# Substitutions in a nanobody against C7orf50

The target is the protein encoded by chromosome 7 open reading frame 50 (C7orf50), from Elephantidae.

Target sequence: APSLSPGEQRTLERKLKKERKKEEKQRLREAGSQPAPQTPATPTPVPSGATLALDYLCSWAQKHQDWKFQKTRQTWLLVNMYDSDKVPDEHFPTLLAYLEGLKGQARELTVQKAEARMQALDEAGAGNPDPLLLGQVQRVRQVLQLLS

Starting nanobody, each chain being numbered sequentially from its first residue: QVQLVESGGGVVQPGRSLRLSCAASGSISSIEVIGWYRQAPGKQRELVASILSSSGRTNYADSVKGRFTISRDNSKNTMYLQMNSLKPEDTAVYYCYALEFDDSLERLVKLGKYWGQGTQVTVSS

A model of the two together, with the target as the first chain:
């Protein structure tokens, strides 16, 4: 007779998956802050959401056989791609290459949001633009040129 | 919705200091840039200083560099402009300013532009 119920195994697997998803969400919240490399002895057991998303992007670009689509990582990149403090300039060409492969609704939404952001940046900077926003303008232009 | 309330303006002699405050209310966590513009009589409104919410990077107009300092107290949702070594040319109405890009995966980006009502700074003997 079987010593372990299939329903108990399924429940355990779901519980472990929920714990991993909760931990991943915690890392994404922490990625919204800038890490300060001031104390190398300070324990940092959880990688930042920025680190996880940029690793996802780099693994994709290197064609790692273990690479898998992760909506959480893609969402982070799409939300943060116009901020050079979160997605550094050195990674932006790779991100553009990733965006070129978007299909369906994700691509269409990305274009529509880029168009809306360009309009908002134009309105915000009319007559006297804030230099802090110029990097975003350049990135939005590149996204629109790529995908439109 | 964000509301901005300025305070700290007044009349001072050249060489003195003032500190302007801008208290923000509402959903301020989504603001990307907050800062100060000023408008002197007969002139266009000009950017004085701003701070990027995500990184804390700042920008200053050349005319105020080294004299003005922008800072933010997140615990009070308040931004400050410390204005030292004031000159008659600094006389203007100073406006607190915020940009919010409301961006979610389910809807398009919308610009929120918020201005305070302005506070008068007059530098004269």
């Amino acid at each position: 007779a079987p010593s372990l119920s299939p329903g108990e195994q399924r429940t355990l697997e779901r519980k472990l998956k929920k714990e991993r998803k909760k931990e991943e969400k915690q890392r994404l919240r922490e990625a919204g802050s800038q890490p300060a490399p001031q104390t190398p002895a300070t324990p940092t057991p959880v990688p930042s959401g920025a680190t996880l998303a940029l690793d996802y992007l780099c693994s994709w670009a290197q064609k790692h056989q273990d690479w898998k689509f992760q909506k959480t990582r893609q969402t982070w990149l799409l939300v943060n791609m116009y901020d050079s403090d979160k997605v550094p300039d050195e990674h932006f060409p790779t991100l553009l290459a990733y965006l070129e492969g978007l299909k369906g609704q994700a691509r269409e939404l990305t274009v529509q949001k880029a168009e809306a952001r360009m309009q908002a940046l134009d309105e915000a900077g009319a007559g006297n633009p804030d230099p802090l926003l110029l990097g975003q303008v350049q990135r939005v232009r590149q996204v629109l040129q790529l995908l439109s | 919705q964000v509301q901005l309330v300025e305070s700290g303006g007044g009349v001072v002699q050249p060489g003195r200091s003032l500190r302007l405050s801008c208290a923000a209310s509402g959903s301020i966590s989504s603001i990307e840039v907050i800062g100060w513009y000023r408008q002197a009589p007969g002139k266009q409104r000009e950017l004085v200083a701003s701070i990027l919410s995500s990184s804390g990077r700042t920008n200053y107009a050349d005319s105020v560099k080294g004299r003005f300092t922008i800072s933010r107290d997140n615990s009070k949702n308040t931004m400050y402009l410390q204005m030292n070594s004031l000159k008659p040319e600094d006389t203007a109405v100073y406006y607190c300013y915020a940009l919010e890009f409301d961006d979610s995966l389910e809807r398009l980006v919308k610009l929120g532009k918020y201005w305070g009502q302005g506070t008068q700074v007059t530098v004269s003997s």

Every structure and every verdict on binding here is computed, and none has been measured in a laboratory.

1. Classify the effect of Y97F, R107L and L111D, three CDR3 substitutions made together in the starting design, on predicted interface affinity: enhancing, neutral, or detrimental? Detrimental, by a plain margin, so the starting design stays the current lead. In it, L111 packs against the target's A120, E123 and A124, and the backbone of R107 hydrogen-bonds to the target's K113. D111 makes only faint contact with A116, R117 and A120, and L107 has just a loose touch on L109. F97 does gain packing on A124, but the pose shifts and the binder's D103 loses its salt bridges to K113 and R117. A likely factor is that a charged aspartate suits this largely greasy patch less well than leucine, though the round cannot separate the three changes.

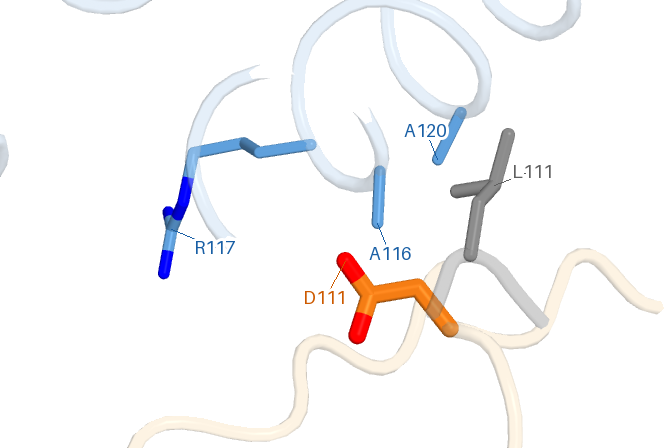
Close-up of L111D with the target's A116, R117 and A120; the old side chain is gray, the new one orange and the target's residues blue, with the old binder laid onto the new pose. In every panel, a dashed line is a polar contact in that particular model; the discussion ignores those that don't recur across predictions.

2. If L105G and L111A were made together in CDR3, would predicted binding to the target suffer? No, it would actually improve, and the pair becomes the current lead. L105 packs on the target's T75; G105 gives that up, but its backbone hydrogen-bonds to K113. A111 exchanges leucine's packing on A120, E123 and A124 for packing on A116. Nearby, the binder's L99 now packs on A120 and L133, and D103 on V79. There are losses too: E32 no longer bonds to Q136, D103 drops its salt bridge to R117, and the backbone of S104 lets go of K113. Perhaps the smaller side chains give the loop room to settle differently, but the credit belongs to the pair.

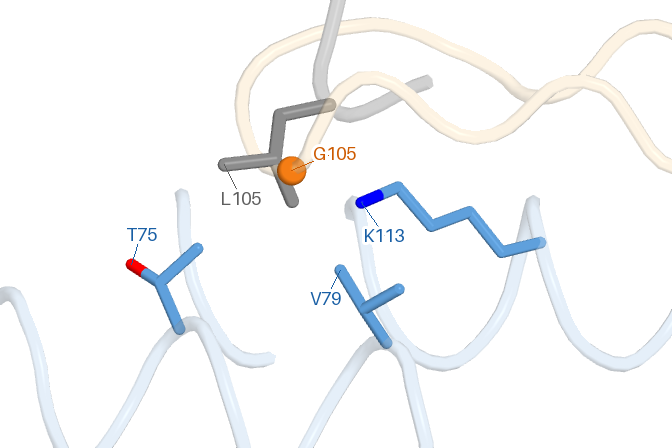
Close-up of L105G with the target's T75, V79 and K113.

3. Can Y97K together with E106Y, both in CDR3, be regarded as beneficial for predicted engagement of the target? No, the pair is detrimental, and the current lead is unchanged. Y97 has only a light contact with the target's L133, while the side chain of K97 hydrogen-bonds to the backbone of A124. E106 sits loosely among K71, T75, L109 and K113; Y106 keeps only a faint contact with K113. Elsewhere, Y37 loses its hydrogen bond to the backbone of N128, L99 its packing on A120, and D103 its packing on V79. One plausible cost is the loss of glutamate's negative charge beside two target lysines, though the two changes are not tested apart.

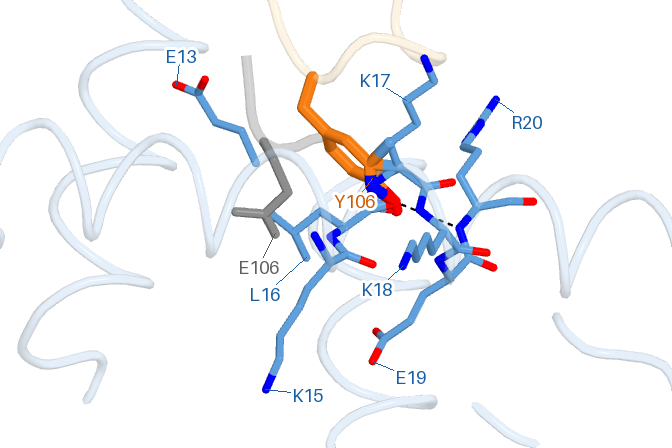
Close-up of E106Y with target residues E13, K15, L16, K17, K18, E19 and R20, the old binder laid onto the new pose.

4. Classify the effect of L108V, a single CDR3 substitution, on predicted interface affinity: enhancing, neutral, or detrimental? Detrimental, and the current lead stays in place. The local contact hardly changes, since leucine and valine both pack on the target's Q112. The one listed loss is at a neighbor, where the binder's L99 no longer packs on A120. Valine is the smaller side chain, but the contacts don't show clearly why that should matter here.

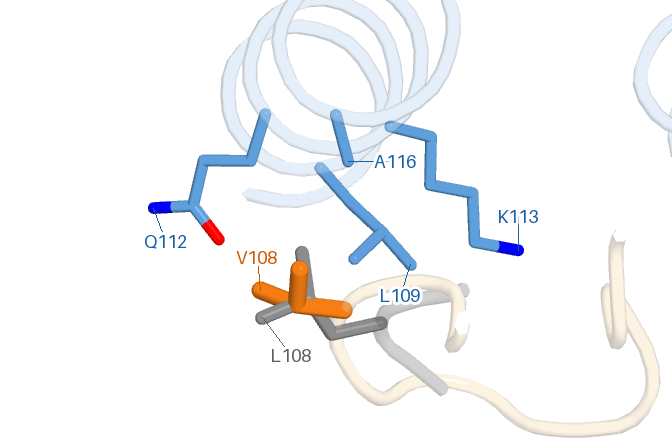
Close-up of L108V with the target's L109, Q112, K113 and A116.

5. If L99W were made in CDR3, would predicted binding to the target suffer? No, it would hold steady, and the current lead is kept without it. L99 packs on the target's A120 and L133; the larger W99 reaches L121 and A124 as well. V109 also gains packing on A116. Meanwhile D103 loses its packing on V79 and its salt bridge to K113, keeping hold of that lysine through a backbone hydrogen bond instead. The extra aromatic contact may simply be offset by the lost charge pairing.

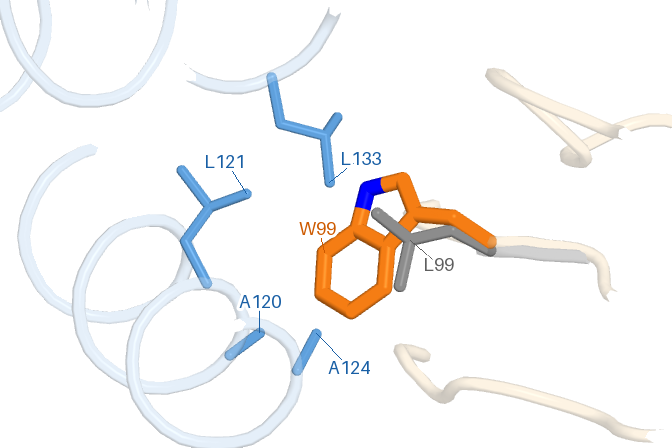
Close-up of L99W with the target's A120, L121, A124 and L133, the old binder laid onto the new pose.

6. Can D102G, D103E and A111L, made together in CDR3, be regarded as beneficial for predicted engagement of the target? No, they are strongly detrimental, and the current lead stands. D102 has no lasting contact, and neither does G102. D103 packs on the target's V79 and K113 and forms a salt bridge with K113; E103 pairs with R117 instead. L111 packs on A120, where A111 packs on A116. Also gone are E32's salt bridge to R117, S54's hydrogen bond to D83 and L99's packing on A120. Glutamate keeps the negative charge but is longer than aspartate, which may help explain the change of partner. How much each substitution costs remains unknown.

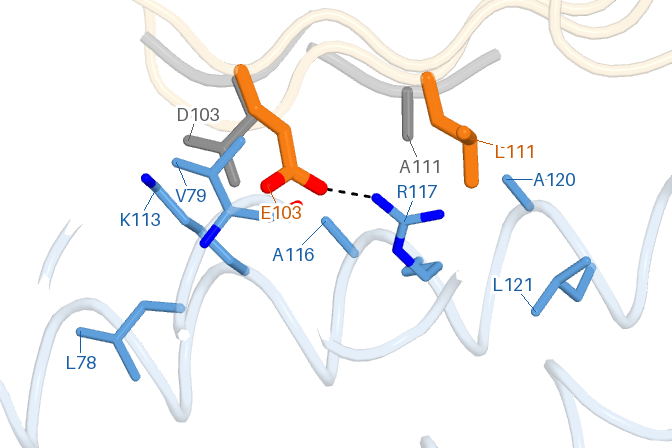
Close-up of D103E and A111L with the target's L78, V79, K113, A116, R117, A120 and L121.

7. Classify the effect of V33Y, a single CDR1 substitution, on predicted interface affinity: enhancing, neutral, or detrimental? Enhancing, and Y33 is carried forward in the new current lead. V33 packs only on the target's L133. Y33 keeps that contact, adds packing on D130 and hydrogen-bonds to it. N59 in CDR2 gains a hydrogen bond to D130 as well, while Y37 loses its bond to the backbone of N128. Tyrosine plausibly suits this spot because it offers an aromatic ring to the leucine and a polar hydroxyl to the aspartate.

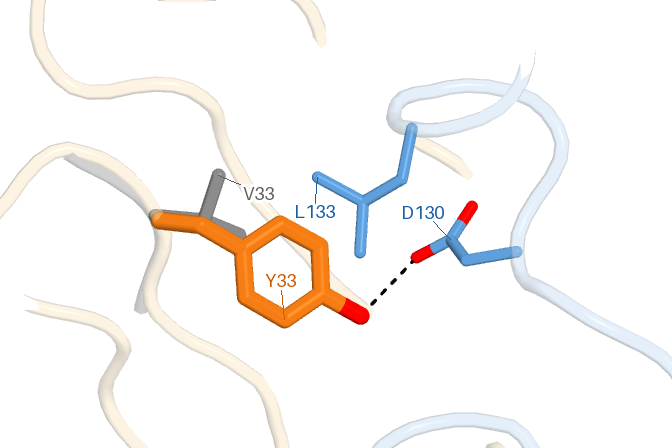
Close-up of V33Y with the target's D130 and L133.

8. If G112N were made in CDR3, would predicted binding to the target suffer? No, it would hold steady, and the current lead keeps its glycine. Neither G112 nor N112 makes a lasting contact with the target, and no other contact is listed as changing. A position that faces no target residue probably has little direct say in binding.

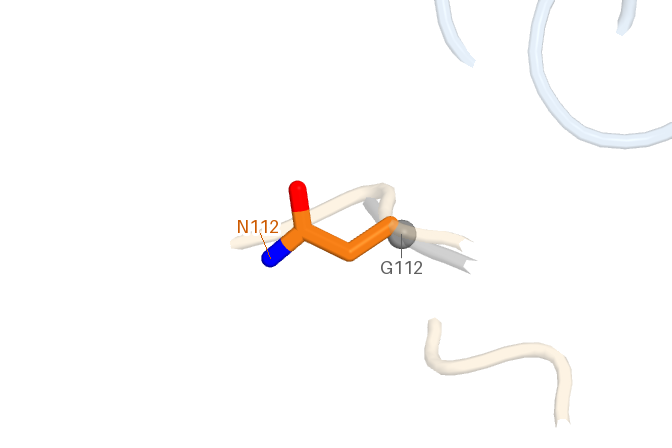
Close-up of G112N, with no target residue close enough to be drawn.

9. Can Y97R, G105Y and L108P, made together in CDR3, be regarded as beneficial for predicted engagement of the target? No, they are inconsequential as a set, and the current lead is unchanged. Y97 packs on the target's A124; R97 packs on E123, forms a salt bridge with it and hydrogen-bonds to the backbone of A120. Y105 packs on L78, V79, L109, T110 and K113 and hydrogen-bonds to T110, replacing the glycine's backbone bond to K113. L108 packs on K113, but P108 has no steady contact. D103 loses both its packing on K113 and its salt bridge there, though the backbones of D102 and S104 now bond to that lysine. The new contacts may do no more than pay for the old ones.

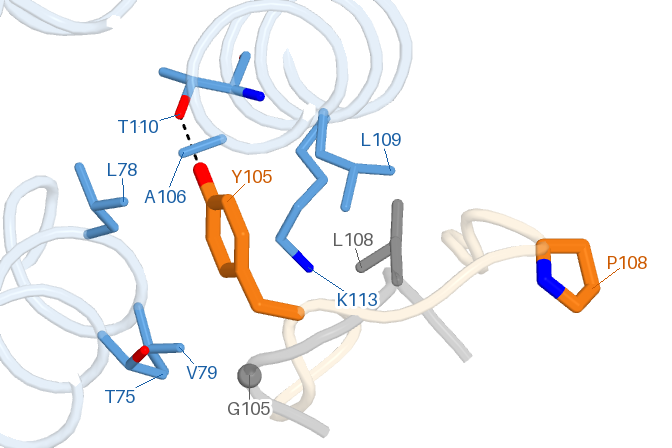
Close-up of G105Y and L108P with the target's T75, L78, V79, A106, L109, T110 and K113.

10. Classify the effect of S104Q, L108F and V109F, again all in CDR3, on predicted interface affinity: enhancing, neutral, or detrimental? Enhancing, and all three enter the new current lead. Position 104 has no steady target contact before or after. L108 packs on the target's K113, whereas F108 does not. V109 has no lasting contact, but F109 packs on K113 and A116. The pose shifts: E106 gains packing on L109, while S54 and S55 in CDR2 lose their hydrogen bonds to D83 and D85. The larger aromatic side chain at 109 may account for part of the gain, but the trio is only tested together.

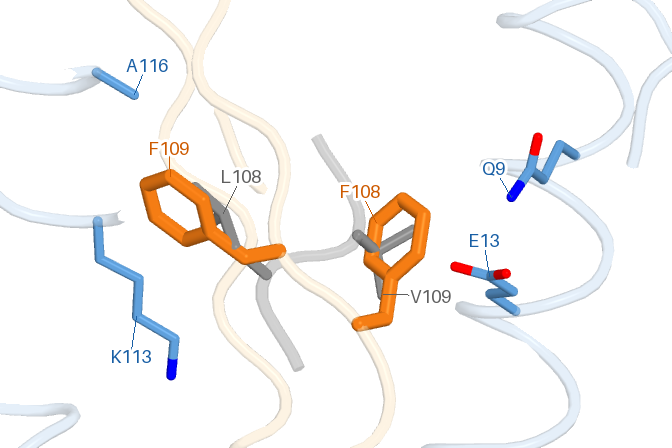
Close-up of L108F and V109F with the target's Q9, E13, K113 and A116, the old binder laid onto the new pose.

11. If Y33R in CDR1 were made along with I51V and N59T in CDR2, would predicted binding to the target suffer? Yes, it would suffer badly, and the current lead is retained. Y33 hydrogen-bonds to the target's D130 and packs on D130 and L133. N59 also bonds to D130 and packs on P131 and L132, while I51 only grazes L132. For the variant, the model cannot place the binder with confidence, so there are no new contacts to compare. Arginine could in principle attract the aspartate, but it lacks tyrosine's aromatic ring, which may matter beside L133. The three changes remain entangled.

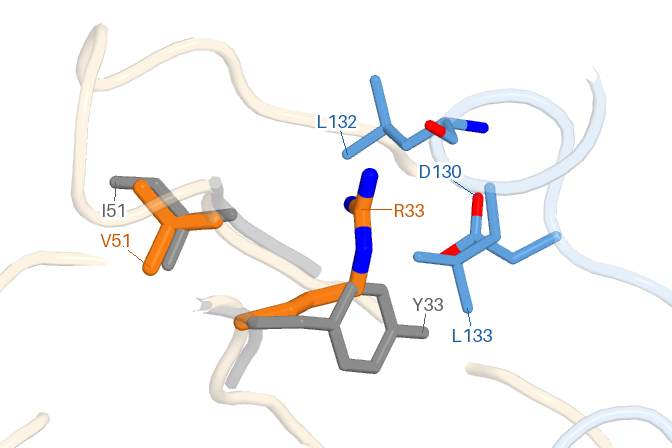
Close-up of Y33R and I51V with the target's D130, L132 and L133, the variant laid onto the earlier design's pose.

12. Can S29A, in CDR1, be regarded as beneficial for predicted engagement of the target? No, it is inconsequential, and the current lead keeps its serine. Neither S29 nor A29 has a steady contact with the target, and nothing else is listed as changing. Losing a small hydroxyl probably matters little where it has no partner.

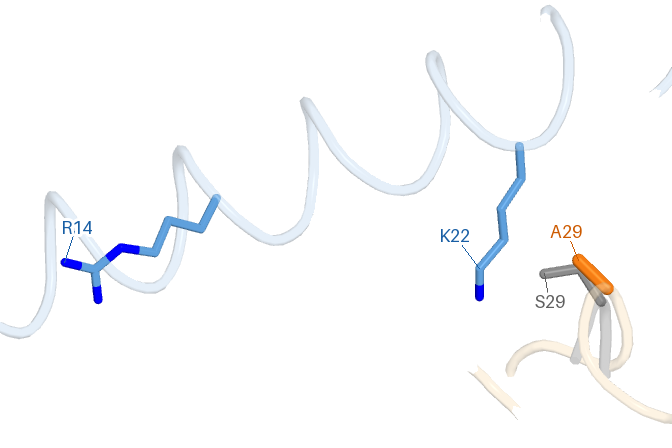
Close-up of S29A with the target's R14 and K22.

13. Classify the effect of S27N in CDR1 with F101H and F109L in CDR3 on predicted interface affinity: enhancing, neutral, or detrimental? Detrimental, and severely so; the current lead holds. Position 27 touches nothing steadily in either form. F101 packs on the target's R117, A120 and L121, but H101 has only a slight contact with R117. F109 packs on K113 and A116, while L109 just brushes A116. The pose shifts, L99 loses A120, and D103 loses its packing and salt bridge at K113. New contacts from E32 to Q136, Y37 to A124 and R45 to the backbone of E123 do not make up for this. The likeliest reason is the loss of two large aromatic side chains, though their shares cannot be divided.

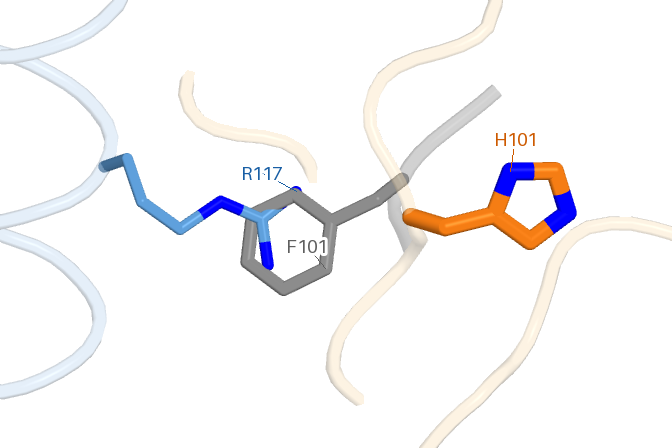
Close-up of F101H with the target's R117, the old binder laid onto the new pose.

14. If S53V were made in CDR2, would predicted binding to the target suffer? No, it would hold steady, and the current lead stays as it is. Neither S53 nor V53 makes a lasting contact with the target. The pose does shift, which the contacts at this position do not explain. Exchanging a small polar side chain for a greasy one seems to matter little where no target residue is near.

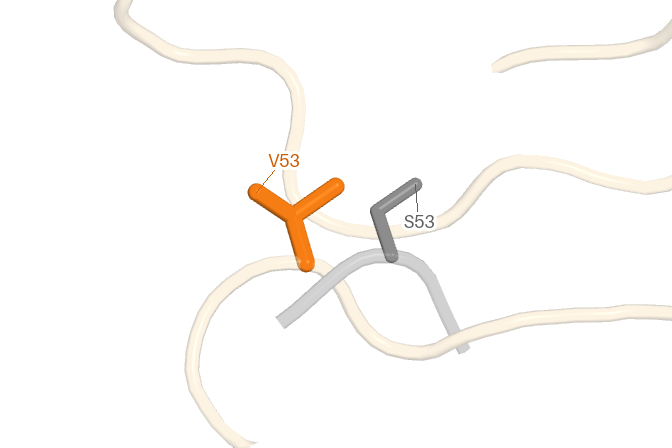
Close-up of S53V, with no target residue close enough to be drawn.

15. Can R107T, in CDR3, be regarded as beneficial for predicted engagement of the target? No, it is inconsequential, and R107 is retained. In the current lead, R107 has no steady contact with the target, and T107 has none either. The arginine's charge probably contributes little without a settled partner.

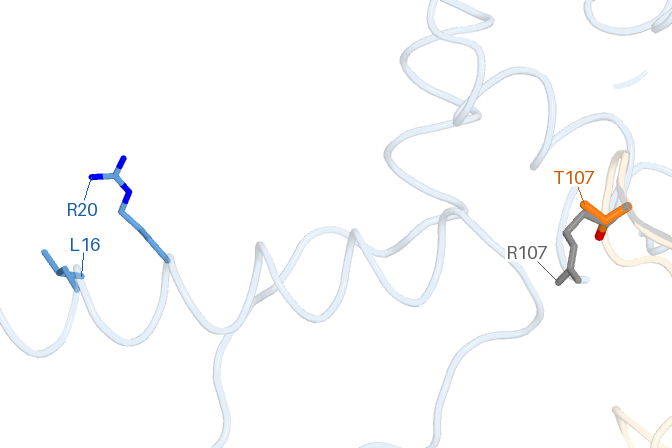
Close-up of R107T with the target's L16 and R20.

The overall best is therefore the design from round 10, which carries V33Y, S104Q, L105G, L108F, V109F and L111A and is predicted to bind far better than the starting nanobody.

Final nanobody: QVQLVESGGGVVQPGRSLRLSCAASGSISSIEYIGWYRQAPGKQRELVASILSSSGRTNYADSVKGRFTISRDNSKNTMYLQMNSLKPEDTAVYYCYALEFDDQGERFFKAGKYWGQGTQVTVSS

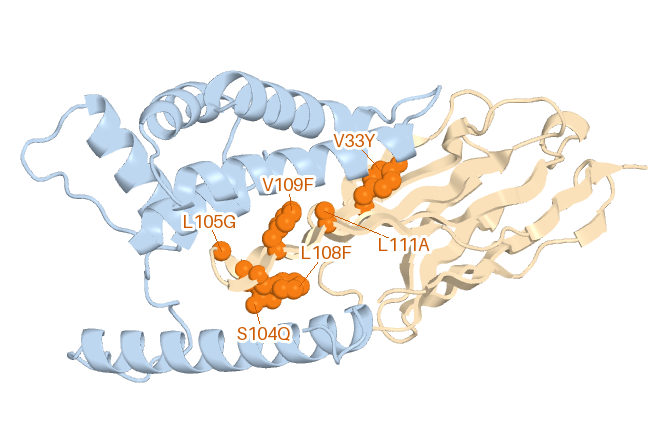
The whole final complex, with the target pale blue, the binder pale orange and the side chains that differ from the start shown as orange spheres.

What does this target want from a binder? Around its D130, P131, L132 and L133, the predictions favor side chains that combine polarity with packing. Y33 is the clearest case, since V33Y improves the design on its own, and N59 and S50 also hydrogen-bond to D130. Replacing Y33 and N59 together, along with I51, is predicted to be very costly.

Along the helical surface formed by A116, A120, L121 and A124, the predictions favor greasy or aromatic side chains at 99, 101 and 109. Leucine and tryptophan serve equally well at 99. Phenylalanine looks valuable at 101 and 109, although those two are lost only together. At 111, alanine sits in the best design, while aspartate and leucine appear only in groups that do worse.

The target's basic residues, K71, K113 and R117, call for acids, supplied by E106, D103 and E32, while R57 answers the acidic D85. It seems wise to keep D103 and E106, with the caution that neither is replaced alone. Glycine at 105 works well, but tyrosine is tolerated in company. Position 108 is harder to read: valine alone hurts, yet phenylalanine belongs to a winning trio. Positions 29, 53, 107 and 112 have little predicted influence in the later designs, so they are better places for other needs than for seeking affinity.